# Mutating an antibody Fv against a Streptomyces PqqD family protein

The target, a PqqD family protein from Streptomyces: MVLHSIRRTARRTGGERPPQKAVVEGLRAEPDLMAKVLPDGRLDLFSPRTGIRHRCGPLGTSMWIALQQNDWDPGRAAAELAPLWGGDEEGIRAELNGWVGEFLAAGLLTIRPH

The starting Fv, with heavy (HC) and light (LC) chains each numbered sequentially: VH: QVQLQESGPGLVKPSETLSLTCTVSGFPIEFTFLHWVRQAPGKGLEWLGVILLPGLTNYNTPFTSRLTISVDTSKNQFSLKLSSVTAADTAVYYCARSRSGAFEHWGQGTLVTVSS VL: EIVLTQSPDFQSVTPKEKVTITCRASQSVGYYLHWYQQKPDQSPKLLIKHADTLQSGIPSRFSGSGSGTDFTLTINSLEAEDAATYYCQQSRKSPRTFGQGTKLEIK

Modelled complex:
Amino acid sequence: MVLHSIRRTARRTGGERPPQKAVVEGLRAEPDLMAKVLPDGRLDLFSPRTGIRHRCGPLGTSMWIALQQNDWDPGRAAAELAPLWGGDEEGIRAELNGWVGEFLAAGLLTIRPH
Amino acid sequence: QVQLQESGPGLVKPSETLSLTCTVSGFPIEFTFLHWVRQAPGKGLEWLGVILLPGLTNYNTPFTSRLTISVDTSKNQFSLKLSSVTAADTAVYYCARSRSGAFEHWGQGTLVTVSS
Amino acid sequence: EIVLTQSPDFQSVTPKEKVTITCRASQSVGYYLHWYQQKPDQSPKLLIKHADTLQSGIPSRFSGSGSGTDFTLTINSLEAEDAATYYCQQSRKSPRTFGQGTKLEIK
């Protein structure tokens, strides 16, 4: 599943560097989401608030952790993952954007104004 | 609070395997990017490699044939094995945790000397 | 491999003076450039992430700037405790690389 809508959060700080193209602002994990990596390397996500359960394969697990550890910014996440997969940041970034869409559609992520 | 601490033998004979363990507290090891970095006496910092569970690794090019980084989630530890060591491998070894590409948390470092 | 070249290698400085350390990358690293302070017999400490983002607990006299290939760490009013070696590090490409270091000493 691919993310079809991207919101940009405008903030007035003057002199700030512009956001990268296709940056999703305000992306957050669902509150109180529980995350567990299973012995086989899959990620199990559970929201006690919504009852949603989602299980990622090894690839989705890596994408979730990279996004979560990098402020849900696909560019930063791609830069962190590139050394693990041989350095094609552009392809990894495109795949991360697809995973953001999947996680949003599954109710695991939300877009919130600051 | 995330804390990292290296442990292992401080002296290793040439041609043998250098083996270190990093114990992580304050954060589950399976949810972060973990690295080994070393510093030869009086020299700068050298990145050795990274691991992300479920065992995805990448090693700096000179070490690809000698280096293994692995995790033990039950002990919240990750380890370094560097085979066929020489005196050039004498260094302080650090484990580190990265976020957004920066090394935010470091162990205290452990000196490993390679000597007969 | 991206080579980071710092300047100067060494500087003896007077307290209260402004200190500038530069880091030049052999190819663009965008904003993926970070600064560390290392005191003798200690592990490195992250000062600045992504060129200009000062880390929590780091004094405001430290600042960073730059993008692409040219980066600067500035200490606006040097204090005695700032005597240390400073490193830049890039995270744009594998392998992760560090500058050779800049040693600051107090006169």

Every structure and binding outcome here comes from computation rather than experiment.

## Round 1: HC Ser98→Arg

HC Ser98, in CDR-H3, hydrogen-bonds to target Glu80. With arginine here, the binder is predicted to be comparable to the starting design, which remains the incumbent. Arg98 forms a salt bridge to the same glutamate, but some hydrophobic contacts elsewhere slip away, perhaps cancelling the benefit.

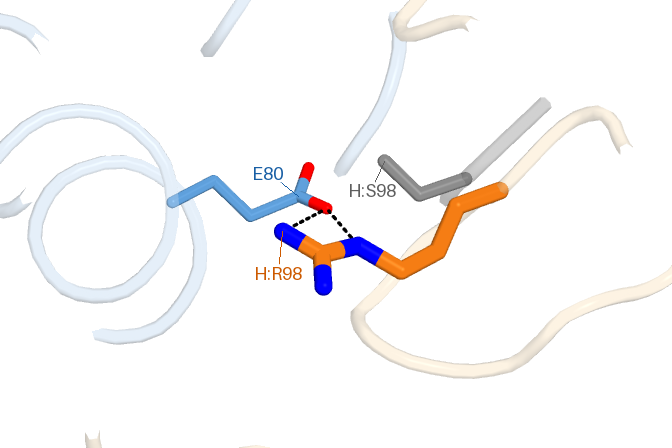
HC Ser98→Arg beside target Glu80, with the old side chain gray, the new one orange and target residues blue. These views use one predicted model apiece and draw its polar contacts as dashes; the discussion ignores those that don't recur across predictions.

## Round 2: HC Phe33→His + HC Ser100→Asn + LC Arg92→Asn

HC Phe33 lies against target Ala66, Glu80, Leu81 and Leu84; HC Ser100 hydrogen-bonds to target Asn70 and Glu80; LC Arg92 pairs with target Glu89. With all three replaced, the modelled complex is far less stable. No reliable pose emerges, and the loss cannot be assigned to any one mutation.

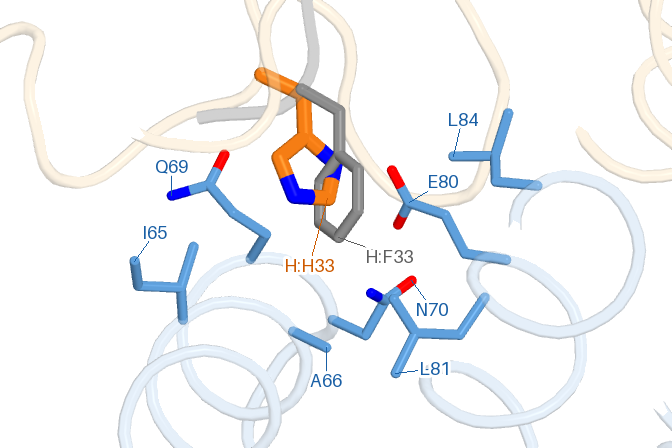
HC Phe33→His near target Ala66, Glu80, Leu81 and Leu84.

## Round 3: HC Leu52→Phe

HC Leu52, in CDR-H2, touches the target's helices at Ser62, Ile65 and Leu84. Carrying phenylalanine, the binder improves in predicted binding and becomes the incumbent. The ring keeps those contacts and reaches target Ala66 and Leu81, probably filling this largely hydrophobic surface more completely. Nearby, HC Thr32 gains a hydrogen bond to target Gln69.

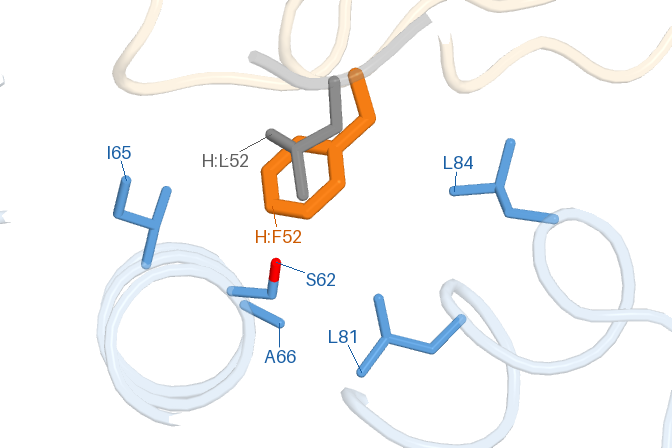
HC Leu52→Phe among target Ser62, Ile65, Ala66, Leu81 and Leu84.

## Round 4: LC Tyr32→Arg

LC Tyr32, in CDR-L1, rests on target Ala79 and hydrogen-bonds to the backbone of target Gly75. Once arginine is in the sequence, computed affinity is much lower. Arg32 retains the alanine contact and finds target Glu89, but the binder shifts and HC Phe52 loses target Ala66. The new salt bridge apparently cannot pay for the rearrangement.

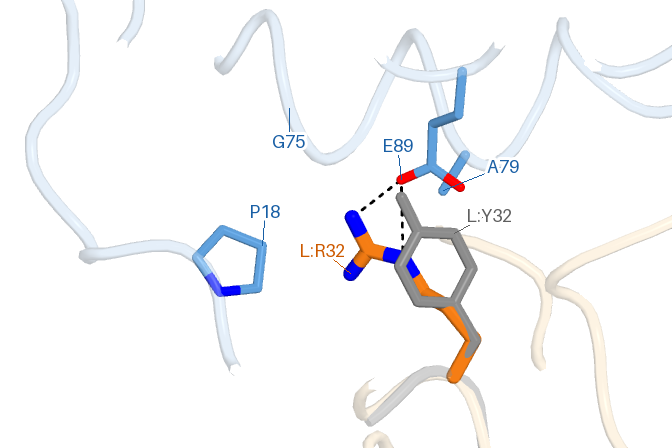
LC Tyr32→Arg near target Gly75, Ala79 and Glu89, with the old binder laid onto the new pose.

## Round 5: HC Ser100→Ile

In the incumbent, HC Ser100 hydrogen-bonds to target Asp71 and, backbone to backbone, to target Gln69. Isoleucine is predicted to reduce affinity sharply. There is no trustworthy pose to inspect, but a branched hydrocarbon cannot replace the hydroxyl's hydrogen bond and may crowd this polar site.

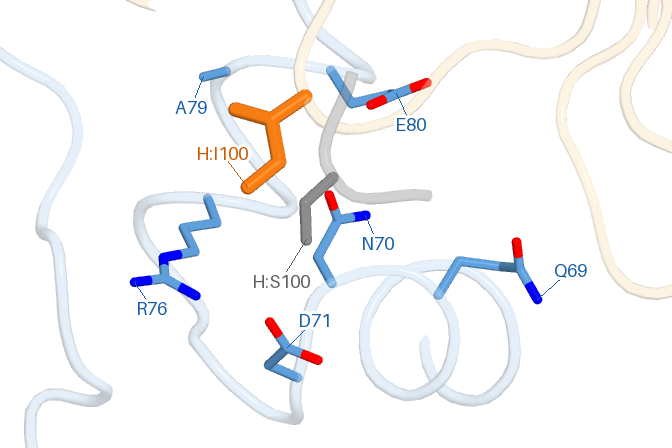
HC Ser100→Ile near target Gln69, Asn70, Asp71 and Glu80.

## Round 6: HC Phe33→Tyr

HC Phe33, in CDR-H1, now sits against target Ala66, Gln69 and Glu80. The tyrosine variant is a far weaker predicted binder than the incumbent. Its ring still meets the target, but the pose moves and HC Phe52 loses target Ser62, Ile65 and Ala66. There seems to be no room for the added hydroxyl without disturbing that neighbouring ring.

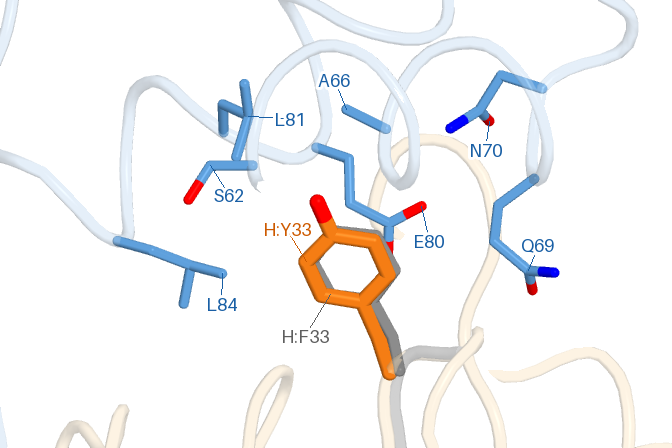
HC Phe33→Tyr among target Ala66, Gln69, Glu80, Leu81 and Leu84.

## Round 7: HC Thr32→Glu

HC Thr32 hydrogen-bonds to target Gln69. If the binder acquires glutamate here, the complex is expected to be much less stable. Its placement is uncertain; plausibly the longer, charged side chain cannot fit where threonine makes its bond.

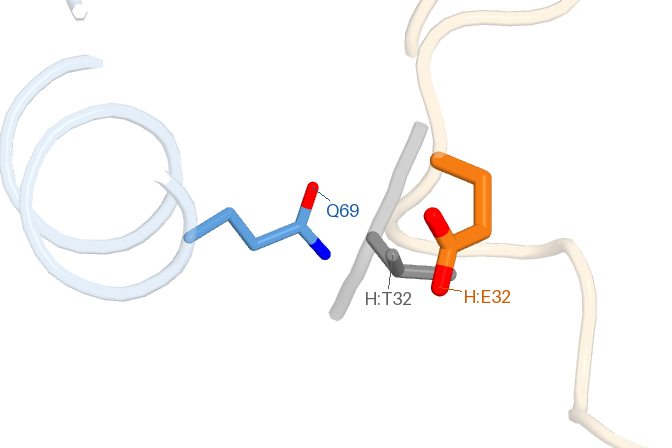
HC Thr32→Glu beside target Gln69.

## Round 8: HC Glu30→Trp + HC Phe33→His + HC Phe52→Gln

HC Glu30 touches target Val37, while the two phenylalanines cover the helical surface around target Ala66. Carrying all three mutations, the binder is severely impaired in predicted binding. Trp30 only grazes target Ile65, His33 keeps its predecessor's partners, and Gln52 trades broad packing for a hydrogen bond to target Ser62. That trade is a plausible cost, though it is not tested alone.

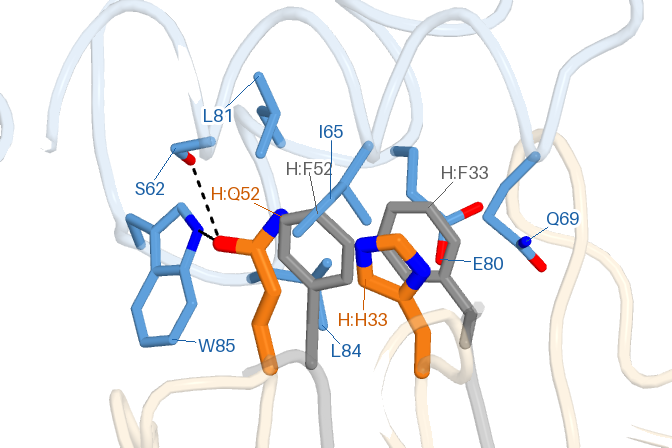
HC Phe52→Gln + HC Phe33→His near target Ser62, Ile65, Gln69, Glu80 and Leu84.

## Round 9: LC Arg92→His

LC Arg92, in CDR-L3, makes a salt bridge with target Glu89. With histidine in place, modelled affinity is lower. Shorter and mostly neutral, His92 merely brushes target Ala79 and Glu89, so the missing charge pair is the likely cause.

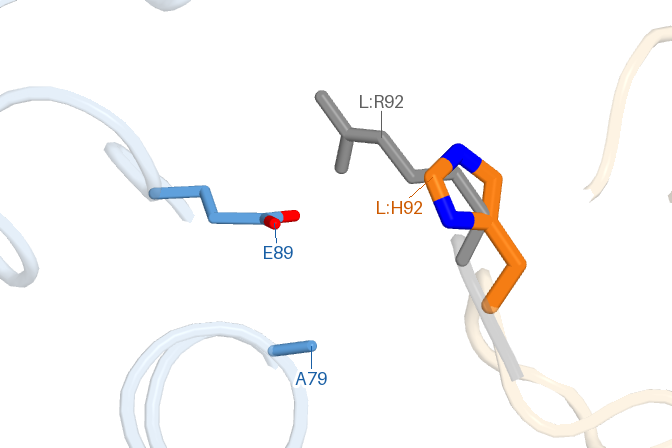
LC Arg92→His beside target Ala79 and Glu89.

## Round 10: HC Phe31→Ser + LC Tyr31→Asp + LC Tyr32→Leu

HC Phe31 covers target Ala35, Lys36, Val37, Leu43 and Ile65. LC Tyr31 skims target Asp73 and Arg76, and LC Tyr32 engages target Gly75 and Ala79. Together the mutations are predicted to enhance affinity greatly, and all three pass into the new incumbent.

LC Asp31 forms a salt bridge with target Arg76, and LC Leu32 leans on the same arginine. HC Ser31 keeps only the backbone hydrogen bond to target Gln69. The charge pair is an attractive explanation, but it is not isolated, and the contacts do not explain why so much HC packing is dispensable.

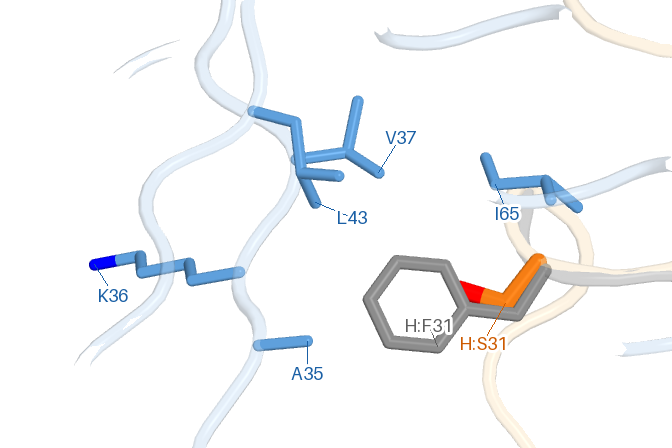
HC Phe31→Ser near target Ala35, Lys36, Val37, Leu43 and Ile65.

## Round 11: LC Leu32→Tyr

LC Leu32 lies against target Arg76. With tyrosine restored, predicted binding is comparable to the incumbent's, so leucine stays. Tyr32 also touches that arginine and recovers target Gly75 and Ala79, to no net benefit. The previous gain therefore probably comes from one or both mutations at HC and LC position 31.

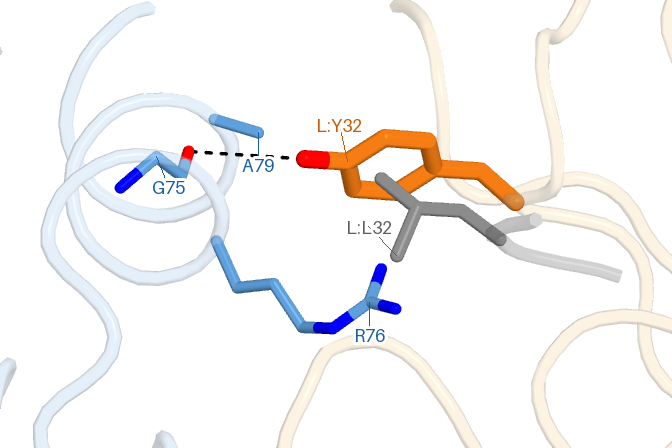
LC Leu32→Tyr beside target Gly75, Arg76 and Ala79.

## Round 12: HC Phe33→Arg + HC Thr57→Met + HC Arg99→His

HC Phe33 contacts target Ala66, Gln69, Glu80 and Leu84, the last of which HC Thr57 just reaches. HC Arg99 engages target Gln68 and Gln69 and pairs with target Asp71. With these mutations, the computed complex is far less stable. It has no dependable pose; losing the central ring, the salt bridge or both could be responsible.

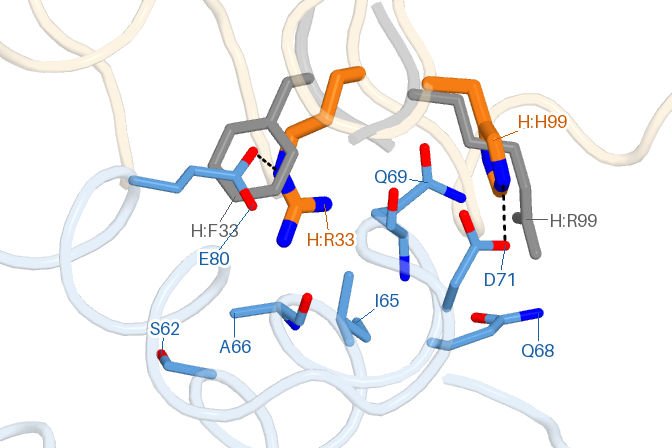
HC Phe33→Arg + HC Arg99→His near target Ala66, Gln68, Gln69, Asp71 and Glu80.

## Round 13: HC Leu53→Phe

HC Leu53, in CDR-H2, at this stage touches only target Ser62. Carrying phenylalanine, the binder improves in modelled binding and takes over as incumbent. The ring keeps that contact and adds target Val37 and Gly41 on the strands and Thr61 and Ile65 on the helix. It seems to span a gap that leucine leaves partly empty.

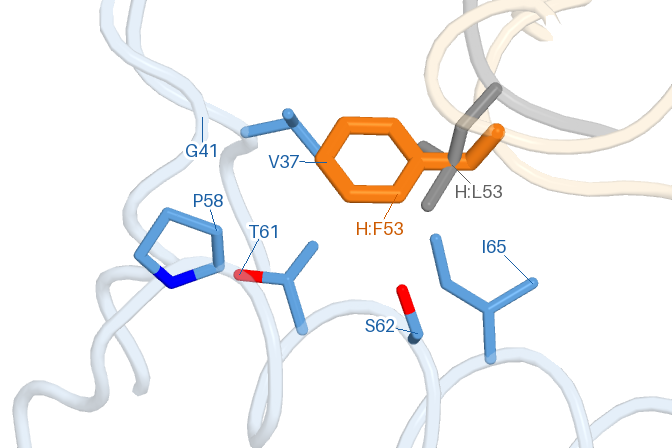
HC Leu53→Phe among target Val37, Gly41, Thr61, Ser62 and Ile65.

## Round 14: HC Phe27→Arg + HC Phe33→Arg + HC Leu56→Val

HC Phe27 grazes target Gln69, HC Phe33 holds its place on the helices, and HC Leu56 rests on target Leu84. Once all three are replaced, expected affinity is much lower. Arg27 stays peripheral, Arg33 pairs with target Glu80, and Val56 meets target Leu3. Meanwhile HC Phe52 loses target Ser62, Ile65 and Ala66, which probably outweighs the new salt bridge, whichever mutation causes it.

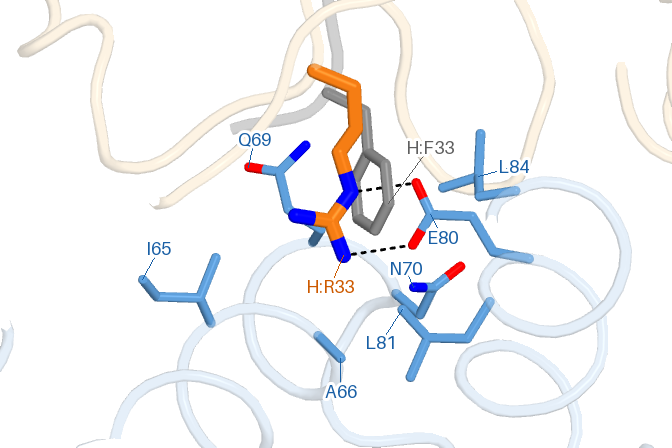
HC Phe33→Arg near target Ala66, Gln69, Glu80 and Leu84.

## Round 15: HC Arg99→Tyr

HC Arg99, in CDR-H3, hydrogen-bonds to the backbone of target Gln68 and forms a salt bridge with target Asp71. Tyrosine is predicted to preserve affinity, and the incumbent keeps arginine. Tyr99 hydrogen-bonds to both partners and lies against target Gln69 and Asp71, apparently compensating for the lost charge.

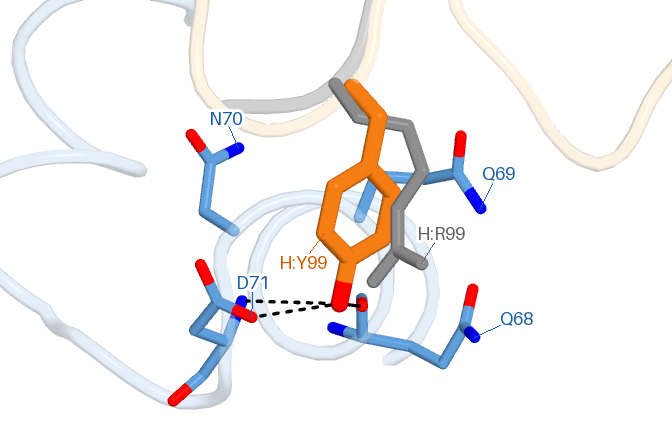
HC Arg99→Tyr beside target Gln68, Gln69, Asn70 and Asp71.

## The final design and what the target wants

The best design of the series is the incumbent from round 13, with HC Phe31→Ser + HC Leu52→Phe + HC Leu53→Phe + LC Tyr31→Asp + LC Tyr32→Leu. It is predicted to bind far better than the start, and its interface is modelled with confidence.

Final sequence: VH: QVQLQESGPGLVKPSETLSLTCTVSGFPIESTFLHWVRQAPGKGLEWLGVIFFPGLTNYNTPFTSRLTISVDTSKNQFSLKLSSVTAADTAVYYCARSRSGAFEHWGQGTLVTVSS VL: EIVLTQSPDFQSVTPKEKVTITCRASQSVGDLLHWYQQKPDQSPKLLIKHADTLQSGIPSRFSGSGSGTDFTLTINSLEAEDAATYYCQQSRKSPRTFGQGTKLEIK

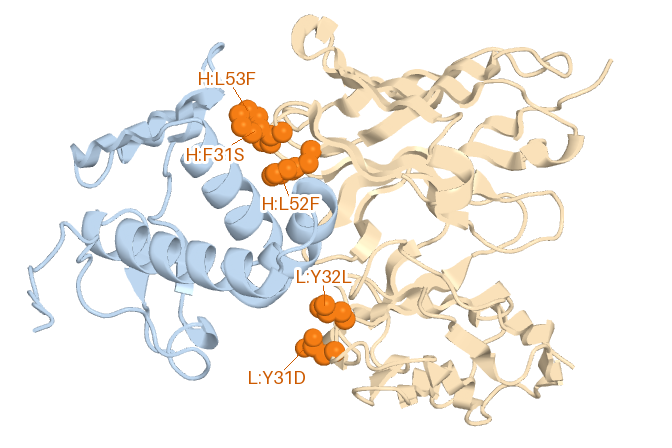
The final complex, with the target pale blue, the binder pale orange and side chains that differ from the start as orange spheres.

The predictions favor an aromatic core. HC Phe33 and Phe52 cover the target's helices around Ala66 and Leu84, while HC Phe53 extends the packing to target Val37. At HC positions 52 and 53, phenylalanine outranks leucine.

Around that core, they favor small hydrogen-bonding side chains, with HC Thr32 facing target Gln69 and HC Ser100 facing target Asp71. Complementary charges suit the light chain: LC Arg92 against target Glu89 and, less certainly, LC Asp31 against target Arg76. There is latitude for serine or arginine at HC 98, arginine or tyrosine at HC 99, and leucine or tyrosine at LC 32.

The models argue against replacing HC Phe33, even with tyrosine, and against glutamate at HC 32, isoleucine at HC 100, arginine at LC 32 and histidine at LC 92. They also disfavor gaining a salt bridge when the aromatic core loses its packing along the way.